The target is a HIT domain-containing protein from Clostridia. The site is a loop near its N-terminus, together with the neighbouring helix and strands, and the binder is an antibody Fv. A structure prediction model supplies every structure and binding outcome described here, so none is a measurement.

Target sequence: MDCIFCKIANGEIPSSKVYEDDKILAFNDLNPVAPYHILVIPKKHYASILDVPAEEMGIIADIHNAINTIAKEKGFDKTGFRIINNCGEDGGQEVKHIHYHVLAGKKLPNYEAEEK

Starting Fv: VH: DVQLQESGPSLVKPSQTLSLTCSVTGDSVSDGVWSWIRKFPGNRLEYMGFVLFNGVTNYNPSLKSRISITRDTSKNQYYLDLNSVTTEDTATYYCANYALSYWGQGTLVTVSA VL: DIVLTQSPATLSVTPGNSVSLSCRASQSIHKFLHWYQQKSHESPRLLIKYASELLSGIPSRFSGSGSGTDFTLSINSVETEDFGMYFCQQNKGILITFGGGTKLEIK

Predicted structure:
Amino acid sequence: MDCIFCKIANGEIPSSKVYEDDKILAFNDLNPVAPYHILVIPKKHYASILDVPAEEMGIIADIHNAINTIAKEKGFDKTGFRIINNCGEDGGQEVKHIHYHVLAGKKLPNYEAEEK
Amino acid sequence: DVQLQESGPSLVKPSQTLSLTCSVTGDSVSDGVWSWIRKFPGNRLEYMGFVLFNGVTNYNPSLKSRISITRDTSKNQYYLDLNSVTTEDTATYYCANYALSYWGQGTLVTVSA
Amino acid sequence: DIVLTQSPATLSVTPGNSVSLSCRASQSIHKFLHWYQQKSHESPRLLIKYASELLSGIPSRFSGSGSGTDFTLSINSVETEDFGMYFCQQNKGILITFGGGTKLEIK
């Protein structure tokens, strides 16, 4: 099996899970950058947002619905959170299985944290 | 097809180290996550810990200072060492993958003087 | 640690009757709960994964339900081959834990 997120989704690799339904899995990032740092993935393999067929874009809505549920359960729906989807090398995507970062639990830095 | 088989002594004296080997066929130890589980005489199962494909381990906190899980990828084996055993460590020991879909047949280890 | 509590510890049943086995988690584990059967001198066998997904080859008289903290394994019309130990297991966290087991025995 080549995709580590597929293996996490089917239980072959350990993860600290926070949400599951028929189509979506969410689990804690092992190297969090905020008090909440949750990865939200479809169980079906898509390499990136660019690889989701137009007729299957409903999966993105399912991801956002899962994020709303997680936010209410954890309580950061009241304080705010950031959703990040990285695509490709310049976007900083490190695993070729579409995933959304959810960051919460502190004031998050602005986009211009690094001078270039 | 994946097969796992435990091997090692069936009798260990108190205070010694219990050492077991799991031989894996049909899969590579370097490609998976591999576990040790034990069943006590009262039918209670205890998950002992695992070793990841990159060698990182995670142990049941109740065993933390006594347990070591290692592997030898050239022999396609992984190992359990349990230090300072007592009679309370008498159990049937199983190796299994992390998903617990493949189990060895189990080996009874008795800790007795 | 996520503690799984199974009840009852022993369940006596006449073949042909139906039974339900309970597993309760100390915190929500969503549907990350799996059921195993272990007969004497055998390794555990996975019956149901993710609370309700019956594995291929397992008789349809087995079913699972629940989510969160309360889970049930049901066996409709128990057969003599069904007697043995039943364990629940969770993998919501990285550390796997098992319930204490329910022994299903002939009445």

Numbering runs sequentially along each chain and follows no antibody scheme. At the start, the heavy chain gathers around target Ile13 and Pro14, while the light chain meets the stretch from Pro14 to Val18, plus Glu20 and Leu25.

The first candidate is light Asn91 to Glu, in CDR-L3, where Asn hydrogen bonds through its backbone to target Lys17. Computed binding goes down sharply. Glu keeps that bond and adds a salt bridge to Lys17, so the contacts do not explain the loss, though a longer, charged side chain may fit poorly here.

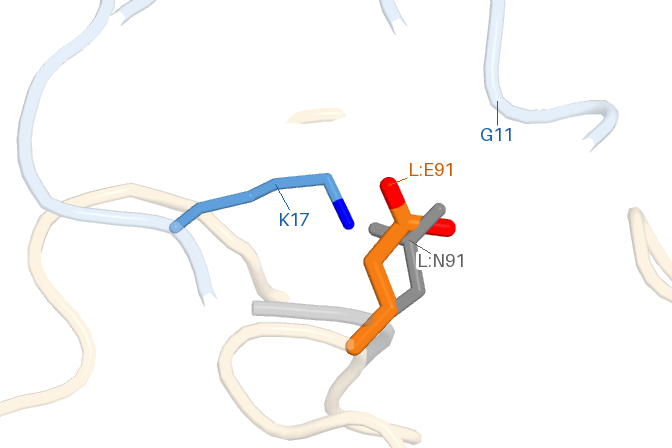
Light Asn91 to Glu near target Gly11 and Lys17, with the old side chain gray, the new one orange and target residues blue. Only one of the repeated predictions is pictured each time, with dashes for its possible hydrogen bonds; a bond that most other predictions lack is treated as absent in the text.

Light Gly93 to Glu adds a side chain to a CDR-L3 position that only grazes target Ser15. Computed binding goes up, and this candidate becomes the incumbent. Glu hydrogen bonds to target Ser16, probably supplying a polar anchor that glycine cannot offer.

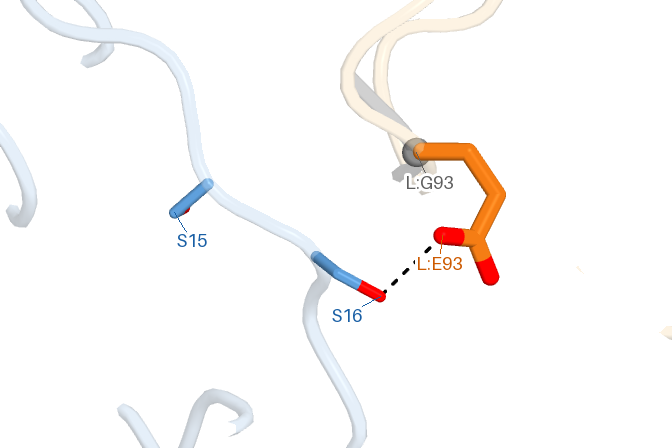
Light Gly93 to Glu beside target Ser15 and Ser16.

In CDR-L1, light Lys31 to Arg replaces a residue in faint contact with target Glu20. Computed binding holds level, and Lys stays. Arg forms salt bridges with target Glu20 and Asp22 but also approaches target Lys43, whose like charge may cancel the benefit.

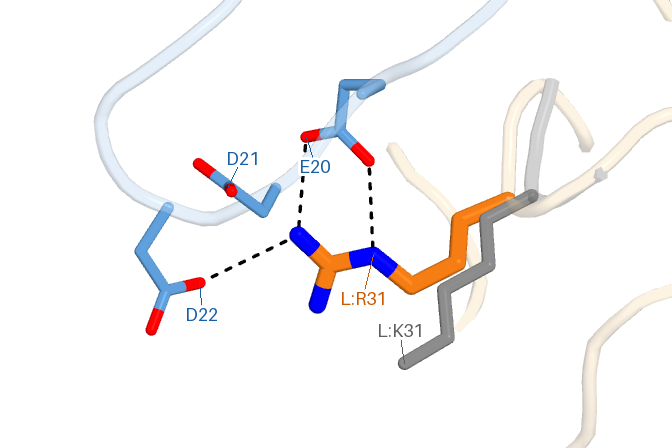
Light Lys31 to Arg with target Glu20, Asp21 and Asp22.

Heavy Tyr98 to Gln removes a CDR-H3 ring that rests against target Ile13 and Pro14. The result is a steep drop in computed binding. The model cannot place Gln with confidence, but a flexible polar side chain is plausibly a poor cover for this nonpolar patch.

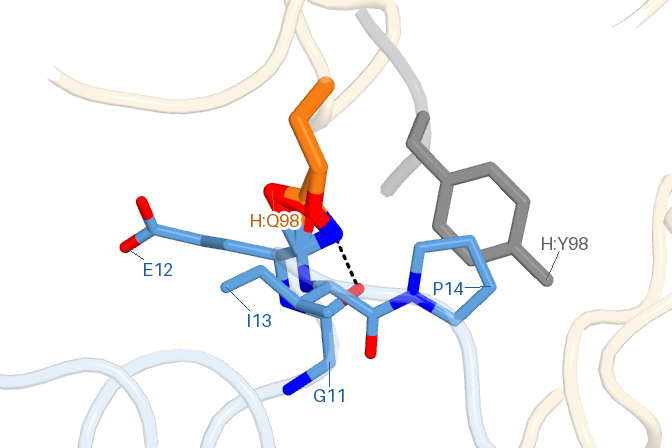
Heavy Tyr98 to Gln along target Gly11 to Pro14.

Light Glu93 to Tyr alters the residue now hydrogen bonded to target Ser16. Computed binding goes far down, so Glu remains. Tyr only brushes target Ser15 and Ser16, suggesting that the hydrogen bond matters and that bulk is no substitute.

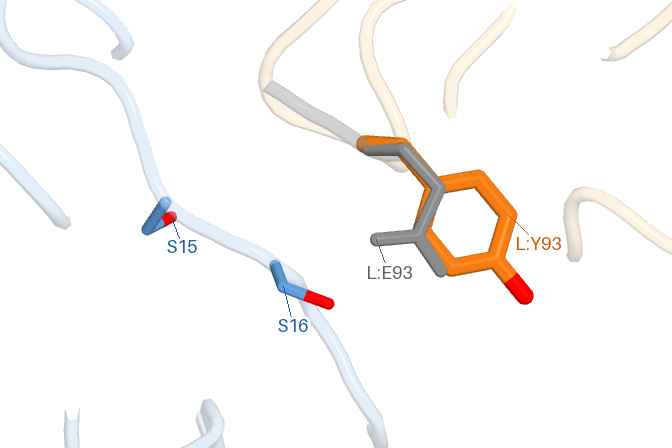
Light Glu93 to Tyr beside target Ser15 and Ser16.

Next is light His30 to Leu, in CDR-L1. His lies against target Val18 and hydrogen bonds to its backbone. Up goes computed binding, and the new incumbent carries both Leu30 and Glu93. Leu gives up the hydrogen bond but contacts target Val18 and Tyr19, while light Tyr50 gains a hydrogen bond to the backbone of target Asn10. Better nonpolar contact with the strand is a likely cause, perhaps helped by that second bond.

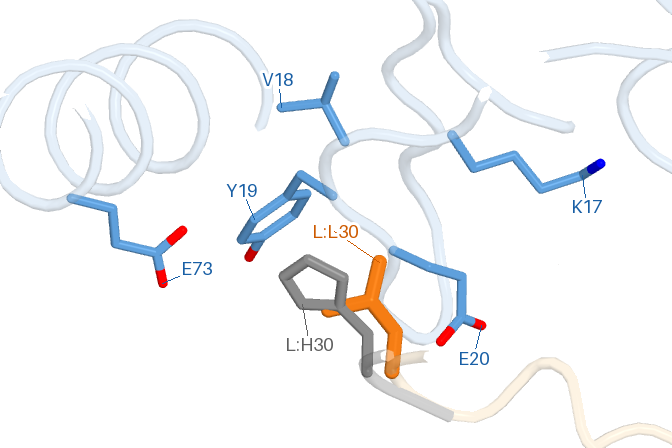
Light His30 to Leu near target Lys17, Val18, Tyr19 and Glu20.

Light Lys31 to Arg returns, now beside Leu30, with Lys still just reaching target Glu20. Computed binding is essentially unchanged, and the incumbent stands. The salt bridges to target Glu20 and Asp22 reappear, as does the approach to Lys43, consistent with the same trade-off.

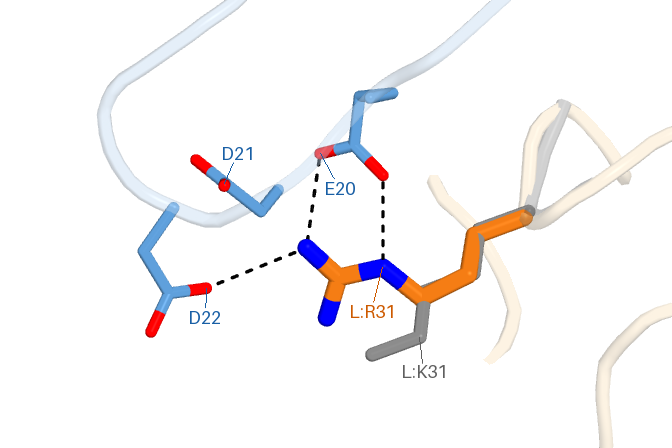
Light Lys31 to Arg facing target Glu20, Asp21 and Asp22.

Heavy Val33 to Arg changes a CDR-H1 residue nestled against target Ile13 and Pro14. This takes computed binding down by a wide margin. Arg has no reliably modelled position, but a long, charged side chain probably does not suit this nonpolar spot.

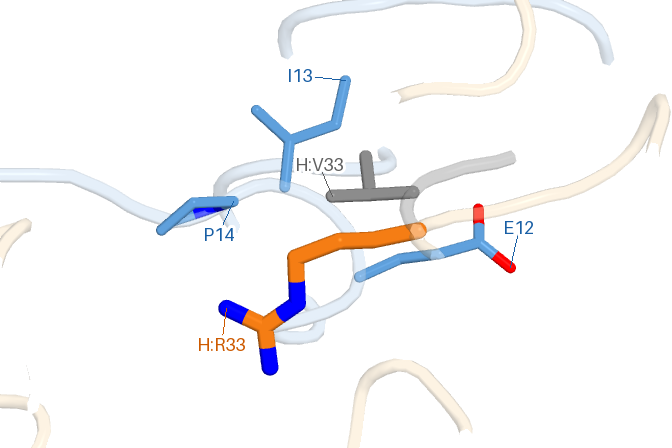
Heavy Val33 to Arg by target Glu12, Ile13 and Pro14.

In CDR-H2, heavy Phe53 to Leu replaces a ring touching target Met1 and Ile13. Computed binding hardly moves, and Phe is kept. Leu retains Ile13 and loses Met1, while heavy Leu52 picks up target Pro14. A nonaromatic hydrophobic residue seems sufficient here.

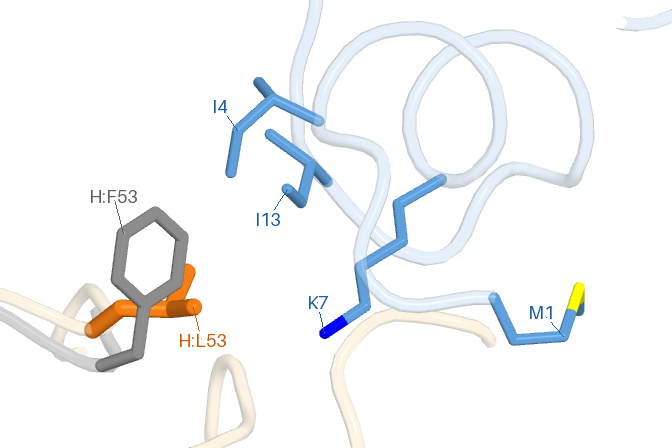
Heavy Phe53 to Leu among target Met1, Ile4, Lys7 and Ile13.

Light Glu53 to Lys reverses the charge at a CDR-L2 position with no persistent target contact. Computed binding stays where it was, as does the incumbent. Lys finds no partner either, so the charge is probably too remote to matter.

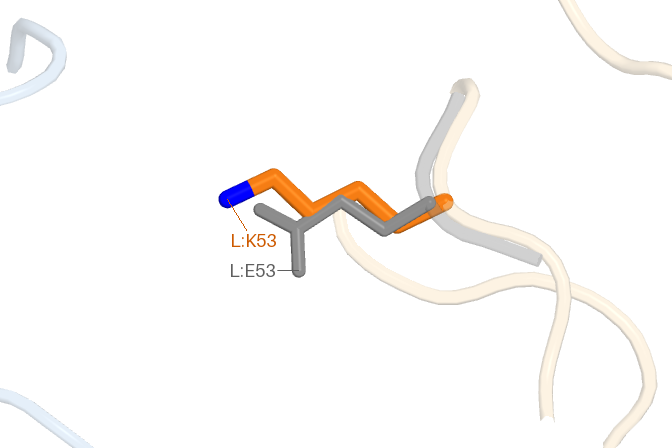
Light Glu53 to Lys, with no target residue close enough to draw.

Light Ile96 to Leu concerns a CDR-L3 residue that makes no regular contact with the target. No real change in computed binding follows, and Ile stays. Leu is similar in size and chemistry and likewise stays clear of the target.

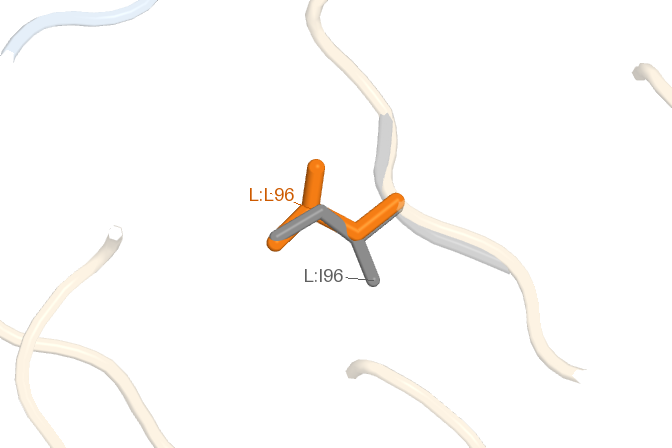
Light Ile96 to Leu, with no target residue in drawing range.

Heavy Asp31 to Ser, in CDR-H1, replaces a residue whose backbone hydrogen bonds to target Lys7. Computed binding is about equal, leaving Asp in place. Ser makes the same bond, which presumably has little need of the acidic side chain.

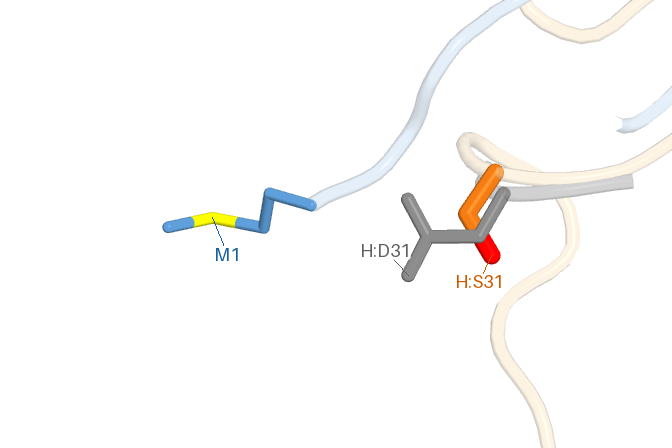
Heavy Asp31 to Ser near target Met1.

Light Ile29 to Val shortens a CDR-L1 side chain that has no lasting contact with the target. Computed binding remains flat, and the replacement is set aside. Val also has no steady partner, so the missing carbon appears to matter little.

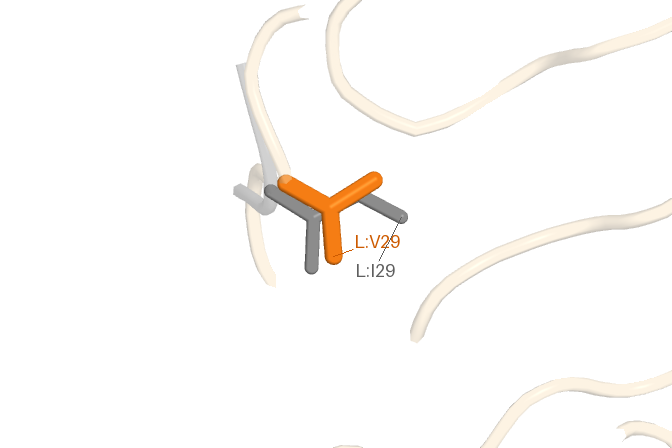
Light Ile29 to Val, with no target residue near enough to show.

Heavy Tyr98 to Arg revisits the ring over target Ile13 and Pro14. Computed binding goes down heavily. Arg contacts target Glu12 and Pro14 but not Ile13. Light Lys31 gains a salt bridge to target Glu20, while heavy Asp31 loses its bond to Lys7. As with Gln, losing the broad ring is the likely cost.

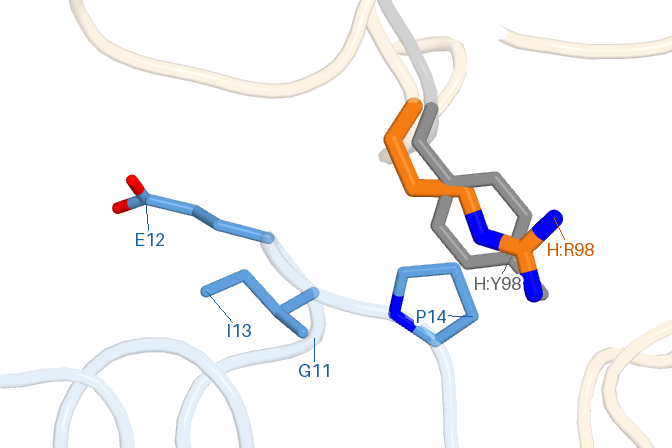
Heavy Tyr98 to Arg along target Gly11 to Pro14.

In CDR-L2, light Tyr50 to Arg replaces the residue hydrogen bonded to the backbone of target Asn10. The candidate roughly ties on computed binding, so Tyr stays. Arg bonds to the backbone of target Ala9 instead and forms a salt bridge with Glu20. It also nears target Lys43, which may offset the gain, as at light position 31.

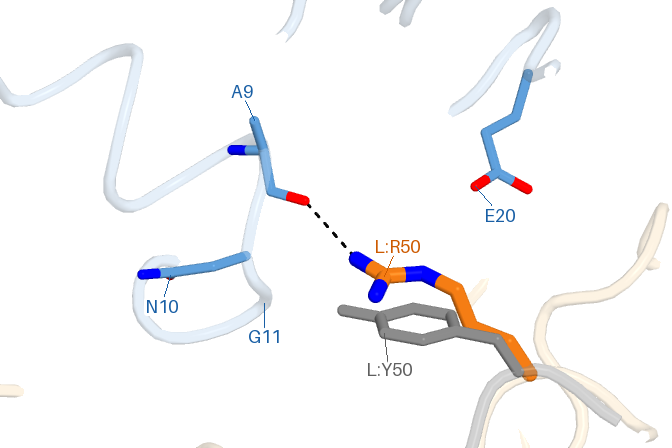
Light Tyr50 to Arg with target Ala9, Asn10, Gly11 and Glu20.

Light Asn91 to Trp puts a large ring where Asn makes its backbone bond to target Lys17. Down goes computed binding, and steeply. Trp keeps the bond and touches target Gly11 and Lys17, while light Tyr50 and Lys92 add contacts with target Glu20 and Lys17, respectively. However, the hydrogen bonds from heavy Asp31 to target Lys7 and from light Tyr50 to target Asn10 disappear. Both Glu and Trp are larger than Asn, which suggests limited room.

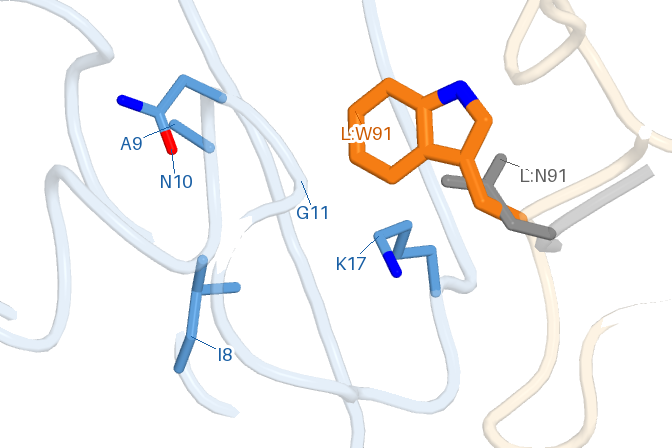
Light Asn91 to Trp near target Ile8 to Gly11 and Lys17.

Heavy Ala99 to Lys lengthens a CDR-H3 residue that skims target Gly11. Computed binding shows little difference, and Ala is retained. Lys hydrogen bonds to the backbone of target Asn10 and lies along Gly11 and Glu12. These contacts may only repay the cost of ordering a flexible side chain.

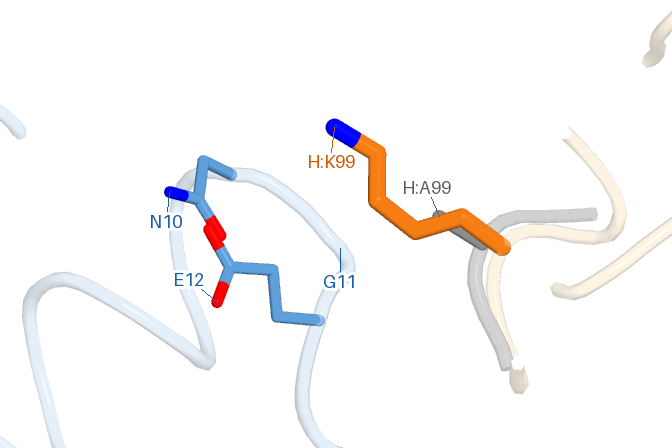
Heavy Ala99 to Lys beside target Asn10, Gly11 and Glu12.

Heavy Tyr98 to Ile places a branched hydrocarbon where the ring covers target Ile13 and Pro14. Computed binding goes down, though less than with Gln or Arg. Ile contacts target Glu12 and Pro14, and heavy Val33 loses its hold on Ile13 and Pro14. Nonpolar character seems to help, but the size and shape of Tyr apparently matter too.

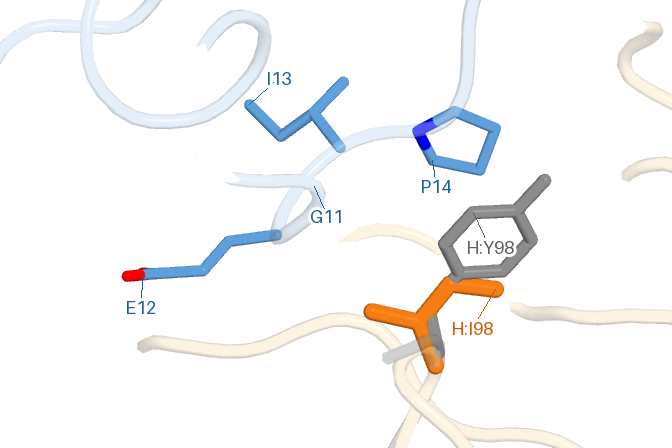
Heavy Tyr98 to Ile along target Gly11 to Pro14.

The best design overall carries two replacements, light Gly93 to Glu and light His30 to Leu. Its computed binding is far above that of the start, and its interface is predicted with confidence.

Final Fv: VH: DVQLQESGPSLVKPSQTLSLTCSVTGDSVSDGVWSWIRKFPGNRLEYMGFVLFNGVTNYNPSLKSRISITRDTSKNQYYLDLNSVTTEDTATYYCANYALSYWGQGTLVTVSA VL: DIVLTQSPATLSVTPGNSVSLSCRASQSILKFLHWYQQKSHESPRLLIKYASELLSGIPSRFSGSGSGTDFTLSINSVETEDFGMYFCQQNKEILITFGGGTKLEIK

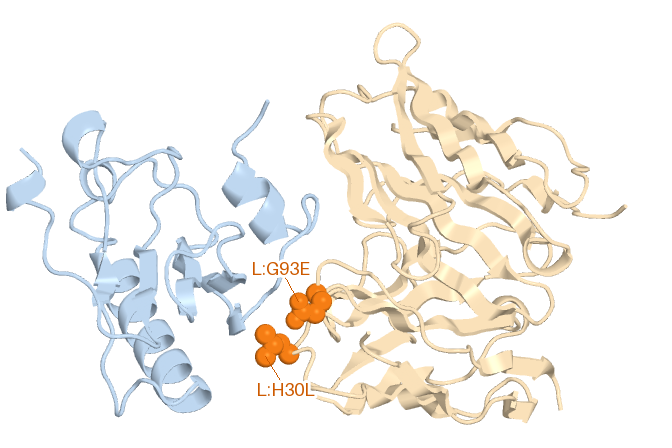
The final complex, with the target pale blue, the binder pale orange and side chains that differ from the start as orange spheres.

The predictions favor a binder that surrounds target Ile13 and Pro14 with nonpolar side chains: Tyr at heavy 98, compact Val at heavy 33, and Phe or Leu at heavy 53. Heavy Phe50 and light Ile94 also contact Pro14, though neither is varied here.

On the light chain, they favor Leu30 against target Val18 and Tyr19, Glu93 hydrogen bonded to target Ser16, and small Asn91, which joins Lys92 in backbone bonding to target Lys17. Light Phe32, also untested, covers target Lys17, Glu20 and Leu25.

The replacements to avoid are Arg at heavy 33, loss of the ring at heavy 98, larger side chains at light 91 and Tyr at light 93. Extra salt bridges bring no predicted gain in these candidates, and those to target Glu20 from a new Arg come with the like charge of Lys43 close by.